# Substitutions in a minibinder against Quercus phloem protein 2

The target was phloem protein 2 from Quercus.

Target sequence: MLFARELTIDWGDNSEYWIWTYDKDASGEDIEVAELLKVCWLKITGMIWTVNLSPGTLYEIIFVVKVKEGSNISNFPLHLIIGPQHLERITRHHSLEEDALGNWIEIQVGEFKMSPEMVGNLNFSLEEGTPEWKHGLLVKCAIIRPKN

Starting binder sequence: DRELTPEERALVDEMLETYRAVVADEESLSDAEFERLYDRFYDAWMAFPFSVAREAGHPPVEGEPPPVPPEIYERLLAAYERLLERYERLLAQ

All structures and outcomes here were predicted by computation rather than measured, and real binding may differ.

1. The first mutant, Leu91Ile in binder helix 3, left predicted affinity essentially unchanged. Isoleucine lay against the target's Pro77 and His93 just as leucine had, although binder Asp39 lost contact with target Thr91. The site seemed indifferent to where the side chain branched, and the starting design was kept.

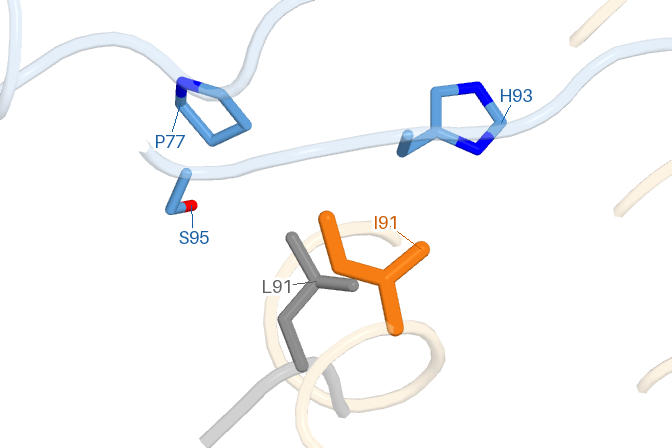
Leu91Ile beside target Pro77, His93 and Ser95, with the old side chain gray, the new one orange and target residues blue. Each close-up shows one of several predicted models, with close polar atoms joined by dashes; only those that persist from model to model count as bonds in the text.

2. Tyr42Glu, in helix 2, decreased predicted affinity sharply. The tyrosine had rested on target His79 and hydrogen-bonded to target Glu127, whereas the mutant could not be placed reliably. Removing the ring and bringing a negative charge toward Glu127 probably both hurt.

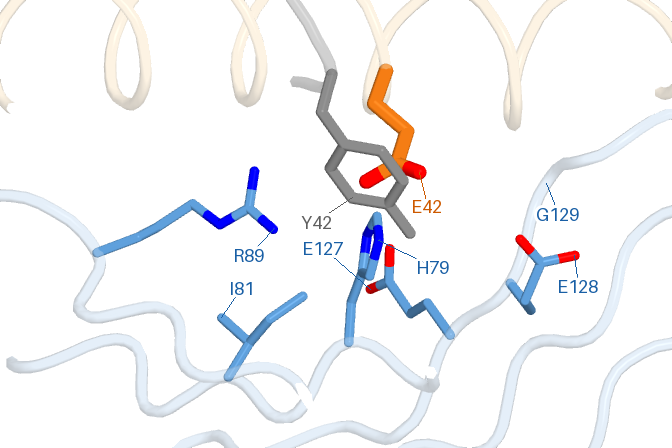
Tyr42Glu with target His79, Arg89 and Glu127.

3. Trp45Phe, also in helix 2, caused a large decrease in predicted affinity. Tryptophan had hydrogen-bonded to the backbone of target Gly129, and with phenylalanine no dependable complex emerged. Phenylalanine is smaller and lacks the indole NH, so aromatic character alone was apparently insufficient.

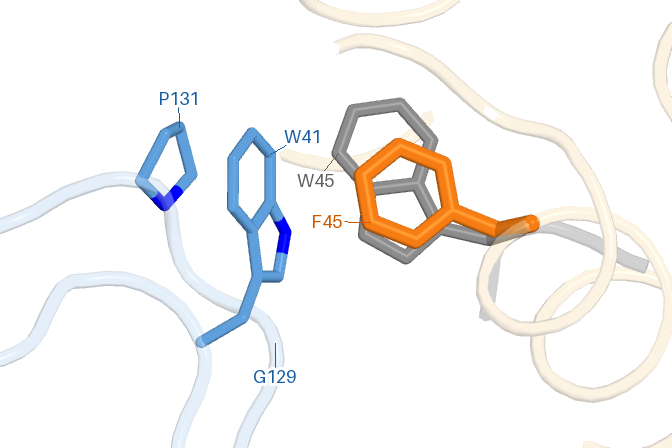
Trp45Phe with target Trp41, Gly129 and Pro131.

4. Phe50Met in helix 2 and Leu91Phe in helix 3 together increased predicted affinity. The binder shifted: residue 50 exchanged target Trp41 for Asp10, and residue 91 kept target His93 but left Pro77. Binder Pro49 now met target Trp41, while binder Glu62 touched target Glu132 and hydrogen-bonded to the Trp133 backbone. Some packing by binder Tyr38, Asp39 and His58 was lost. Neither substitution could be credited alone, and both were carried forward.

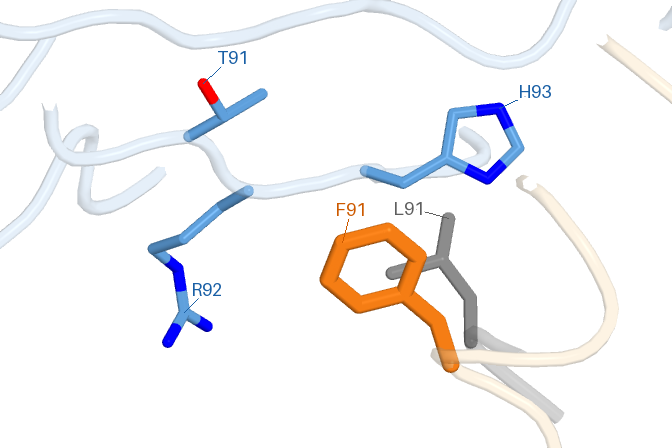
Leu91Phe near target Thr91, Arg92 and His93, with the old binder superimposed on the new pose.

5. With Tyr42Arg and Pro49Gln, predicted affinity decreased greatly relative to the best design so far. Arginine stayed against target His79 and formed a salt bridge with Glu127, but glutamine gave up the proline's contact with target Trp41. The new charge pair evidently could not offset losing the aromatic ring, the proline packing, or both.

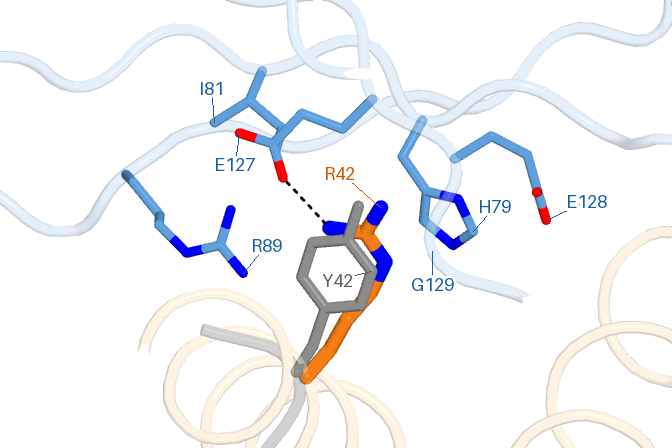
Tyr42Arg with target His79, Arg89 and Glu127.

6. Met46Lys, in helix 2, brought a steep decrease in predicted affinity. Methionine had fitted against the target's Trp41, Glu128 and Gly129, while the mutant's position on the target was uncertain. Lysine is similarly long and flexible, so the likely problem was placing a charge in a packed site.

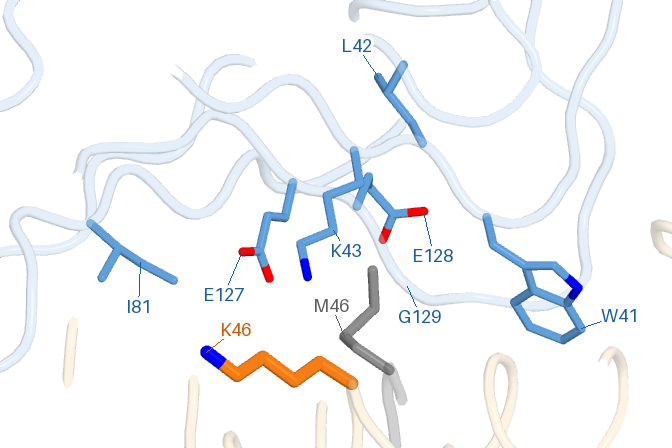
Met46Lys with target Trp41, Lys43, Glu128 and Gly129.

7. Combining Tyr42Ser with Met46Ile also decreased predicted affinity greatly, and gave no trustworthy complex. Serine was probably too short to span target His79 and Glu127, and branched isoleucine may not have followed methionine's path along target Trp41. The two effects could not be separated.

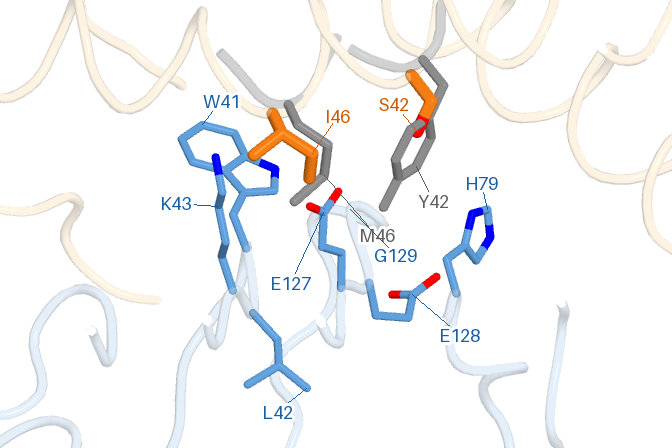
Tyr42Ser and Met46Ile with target Trp41, His79, Glu127 and Gly129.

8. Ala53Phe, in helix 2, produced a large increase in predicted affinity. Alanine had only grazed target Trp11, whereas phenylalanine lay against target Trp41, plausibly giving that indole a broad nonpolar partner. In the binder's loop, Pro60 gained packing with target Trp11 and Trp133 and a backbone hydrogen bond to Tyr17. Binder Pro59 left target Trp11, and binder Glu62 lost its contact with target Glu132 and its hydrogen bond to Trp133. This mutant, carrying Met50, Phe53 and Phe91, became the best design so far.

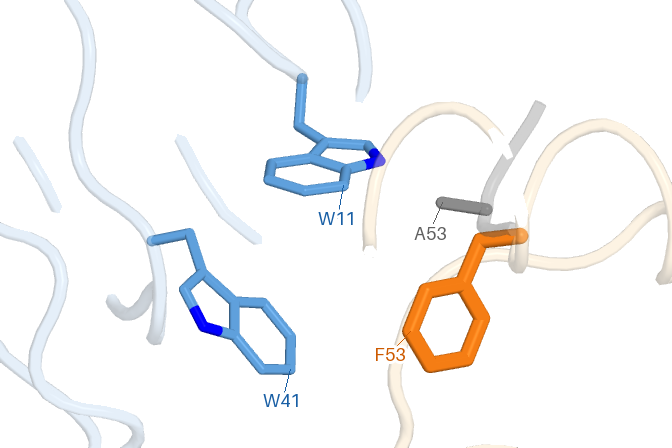
Ala53Phe with target Trp11 and Trp41.

9. Predicted affinity decreased with Ala47Asp in helix 2. Alanine had made no lasting contact, and aspartate formed a salt bridge with target Lys43. New backbone hydrogen bonds also appeared farther along the binder, but its Met46, Pro59 and Pro60 lost packing with target Trp41, Tyr17 and Trp11, respectively. The polar gains seemed worth less than the packing they replaced.

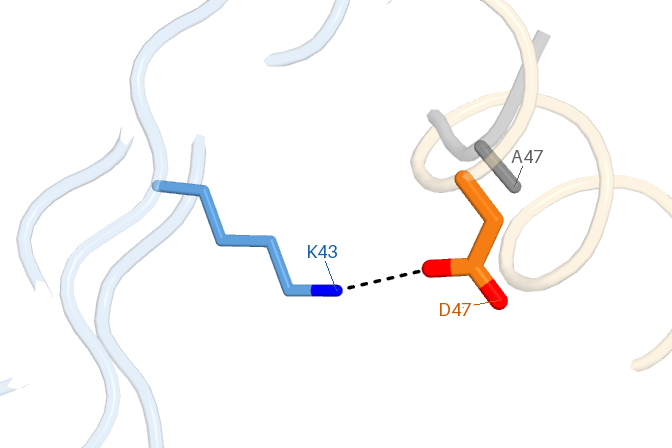
Ala47Asp with target Lys43.

10. The mutant pairing Pro59Met in the loop with Glu88Ile in helix 3 showed decreased predicted affinity. Proline had touched only target Tyr17; methionine also reached Trp11, Val39, Trp41 and Trp133, and its backbone hydrogen-bonded to Tyr17. However, binder Pro60 lost its own bond to Tyr17 and its packing with Trp11 and Trp133. Ile88 merely brushed target Pro77 and His93, where glutamate had rested on His93. Either the disturbed loop or the looser helix contact could have been responsible.

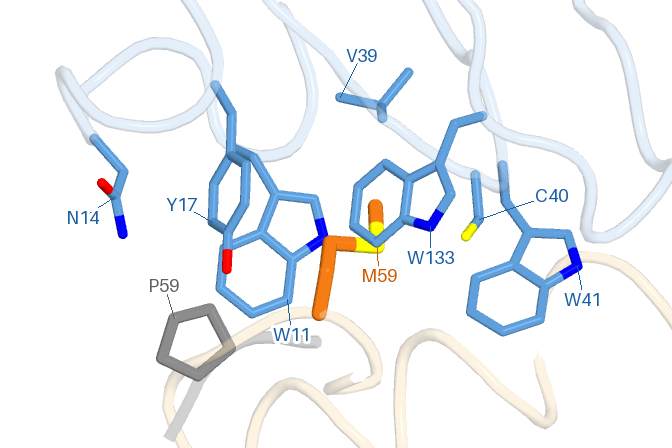
Pro59Met with target Trp11, Tyr17, Val39, Trp41 and Trp133.

11. Tyr42Phe with the reversion Phe53Ala decreased predicted affinity sharply. Phe42 still lay against target His79 and Glu127 but had no hydroxyl for the hydrogen bond. Ala53 touched target Trp11 instead of Trp41, and the binder's loop lost contacts, including Glu62's salt bridge with target Lys38. Undoing Ala53Phe might explain much of the drop, so the hydroxyl's value remained unresolved.

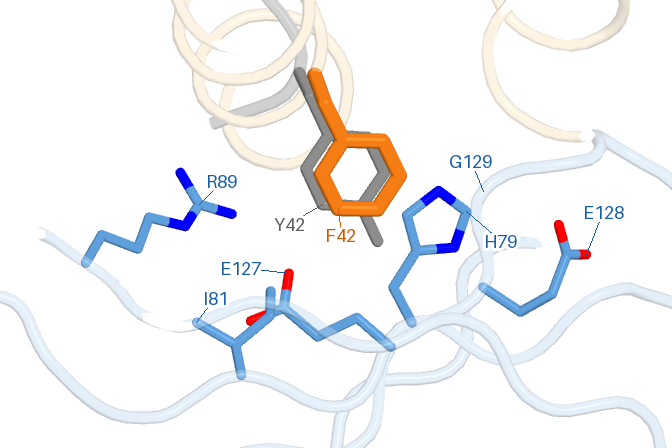
Tyr42Phe with target His79, Arg89 and Glu127.

12. A large decrease in predicted affinity followed Glu62Ala and Glu88Ser. Ala62 stayed against target Trp133 but could not pair with Lys38, and Ser88 no longer reached target His93. Binder Pro60 also came away from Trp133. The missing salt bridge was a plausible cause, though this pair did not isolate it.

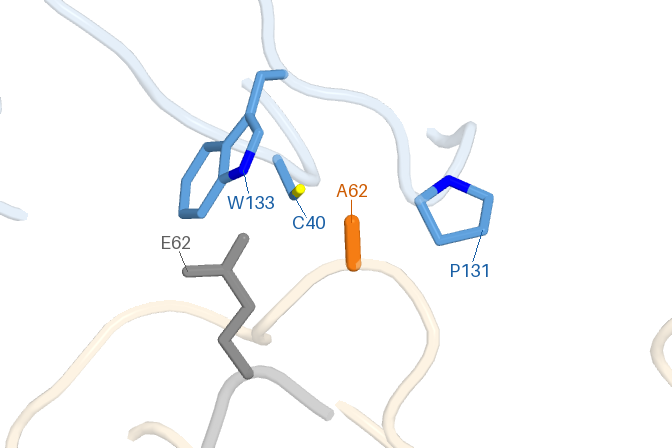
Glu62Ala near target Cys40, Pro131 and Trp133, with the old binder superimposed on the new pose.

13. Tyr42Asn together with Met46Glu decreased predicted affinity greatly, leaving no convincing bound arrangement. In the best design so far, Tyr42 met target His79 and Glu127, and Met46 met target Trp41, Lys43, Glu128 and Gly129. A short amide and a carboxylate were presumably poor replacements for that packing, even with Lys43 nearby.

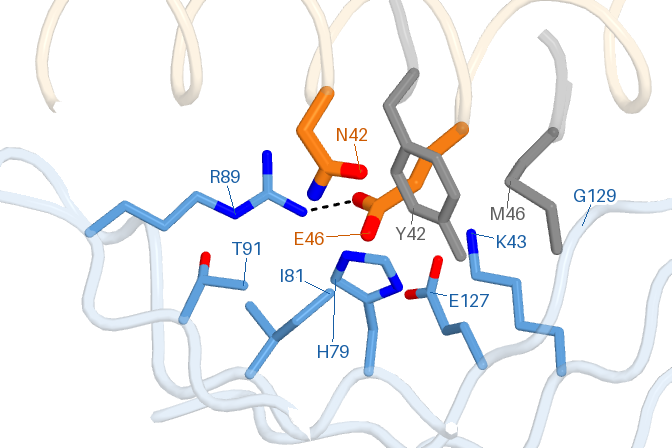
Tyr42Asn and Met46Glu with target Lys43, His79, Glu127 and Gly129.

14. For Met50His with Tyr80Thr, the decrease in predicted affinity was again large. Residue 50 moved from target Asp10 and Trp11 to Trp41, and residue 80, in helix 3, from target Gly129 to Thr130. The binder shifted, and its Tyr38 hydrogen bond and Tyr87 packing with target His79 both disappeared. That rearrangement may have been the cost, but either substitution could have driven it.

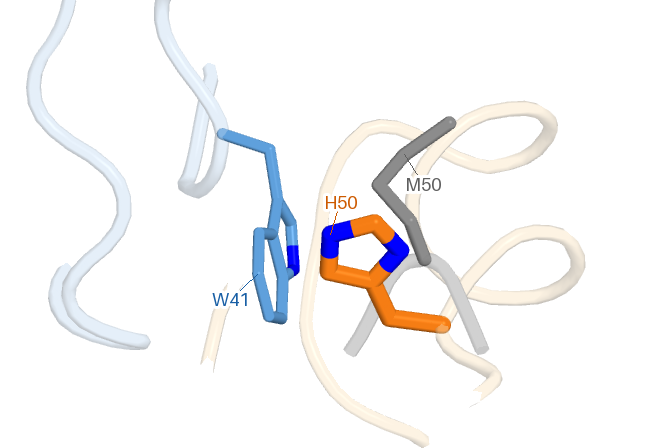
Met50His near target Trp41, with the old binder superimposed on the new pose.

15. Thr18Ile, in helix 1, decreased predicted affinity. Neither side chain engaged the target consistently, so direct contacts offered no explanation. An indirect effect was possible: binder Tyr73 gained contact with target Trp41 as binder Met46 lost it, and the loop lost Pro60's packing with target Trp133 and the salt bridge to target Lys38.

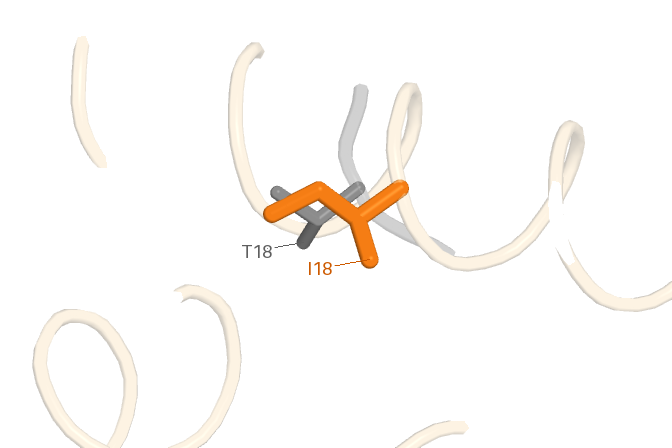
Thr18Ile, with no target residue near enough to be drawn.

16. Met46Ile, this time with Leu84Ala in helix 3, led to a decrease in predicted affinity. Of methionine's target partners, isoleucine kept only Lys43, and Ala84 lost leucine's light touch on target His79 and Thr130. Binder Tyr42 switched its hydrogen bond from target Glu127 to the Gly129 backbone, and binder Tyr80 bonded to Thr130, but the hydrogen bond to His79 and the salt bridge to target Lys38 vanished. Poorer packing at position 46 was a reasonable, though unisolated, explanation.

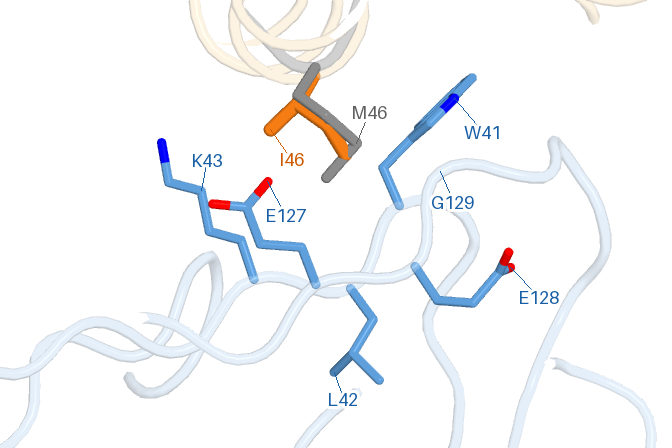
Met46Ile with target Trp41, Lys43, Glu128 and Gly129.

17. On its own, Glu62Thr decreased predicted affinity steeply. Threonine nestled against the target's Val39, Cys40 and Trp133 but gave up the salt bridge to Lys38. Binder Phe53 and Pro60 also parted from target Trp41 and Trp133, respectively. Taken with the Glu62Ala mutant, this suggested that a long acidic side chain helped seat the loop.

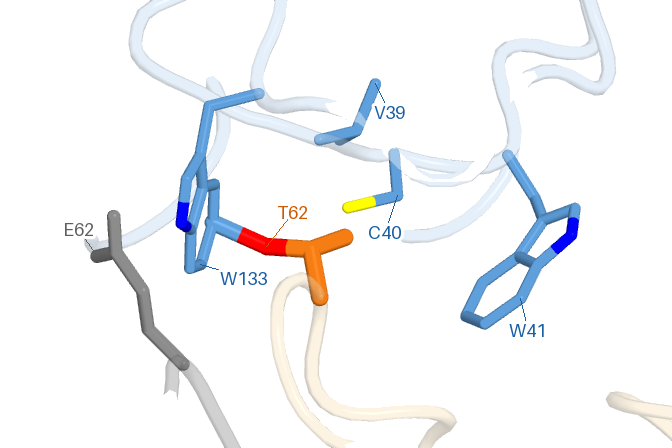
Glu62Thr near target Val39, Cys40, Trp41 and Trp133, with the old binder superimposed on the new pose.

18. Predicted affinity decreased with Leu77Ser in helix 3. Leucine had sat against target Pro131, which serine scarcely reached. No other contact change accompanied it, so lost nonpolar packing with the proline ring was the simplest explanation.

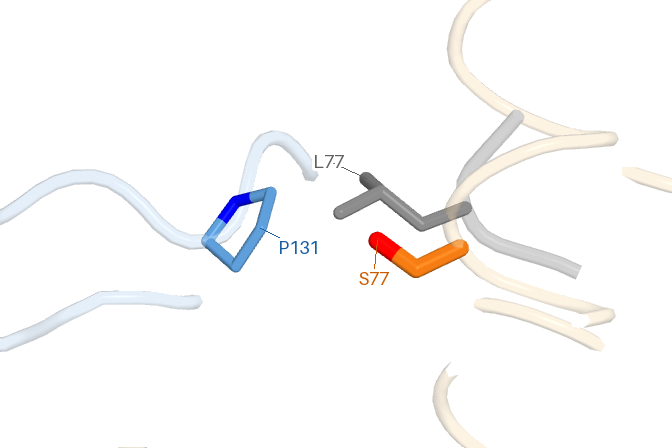
Leu77Ser with target Pro131.

The best design overall was mutant 8, carrying Phe50Met, Ala53Phe and Leu91Phe. Its interface was modelled with confidence, and its predicted affinity was far above that of the starting design.

Final binder sequence: DRELTPEERALVDEMLETYRAVVADEESLSDAEFERLYDRFYDAWMAFPMSVFREAGHPPVEGEPPPVPPEIYERLLAAYERLLERYERLFAQ

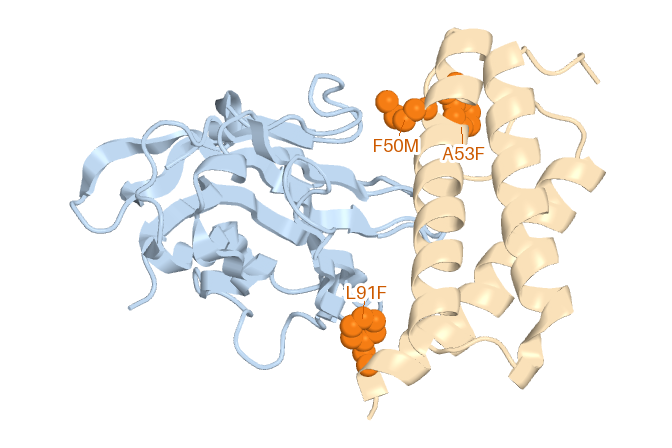
The final complex, with the target pale blue, the binder pale orange and the side chains from Phe50Met, Ala53Phe and Leu91Phe as orange spheres.

The predictions favored a binder whose helix 2 laid large, uncharged side chains against the target: tyrosine at 42 for target His79 and Glu127, tryptophan at 45 for the Gly129 backbone, flexible methionine at 46 beside Trp41, and phenylalanine at 53 on that same tryptophan, the clearest single gain. In the loop, they favored glutamate at 62 for target Lys38, with Pro60 seated among the target's Trp11, Tyr17 and Trp133. In helix 3, they favored nonpolar leucine at 77 for target Pro131. Binder Met50, on target Asp10 and Trp11, and binder Phe91, on target His93, were supported only as a pair.

The predictions argued against charged or small polar residues at binder position 42, charge at 46, and smaller side chains at 45, 53, 62 or 77. They also gave no reward for new salt bridges or broader contacts that came at the expense of existing packing on the target's aromatic residues.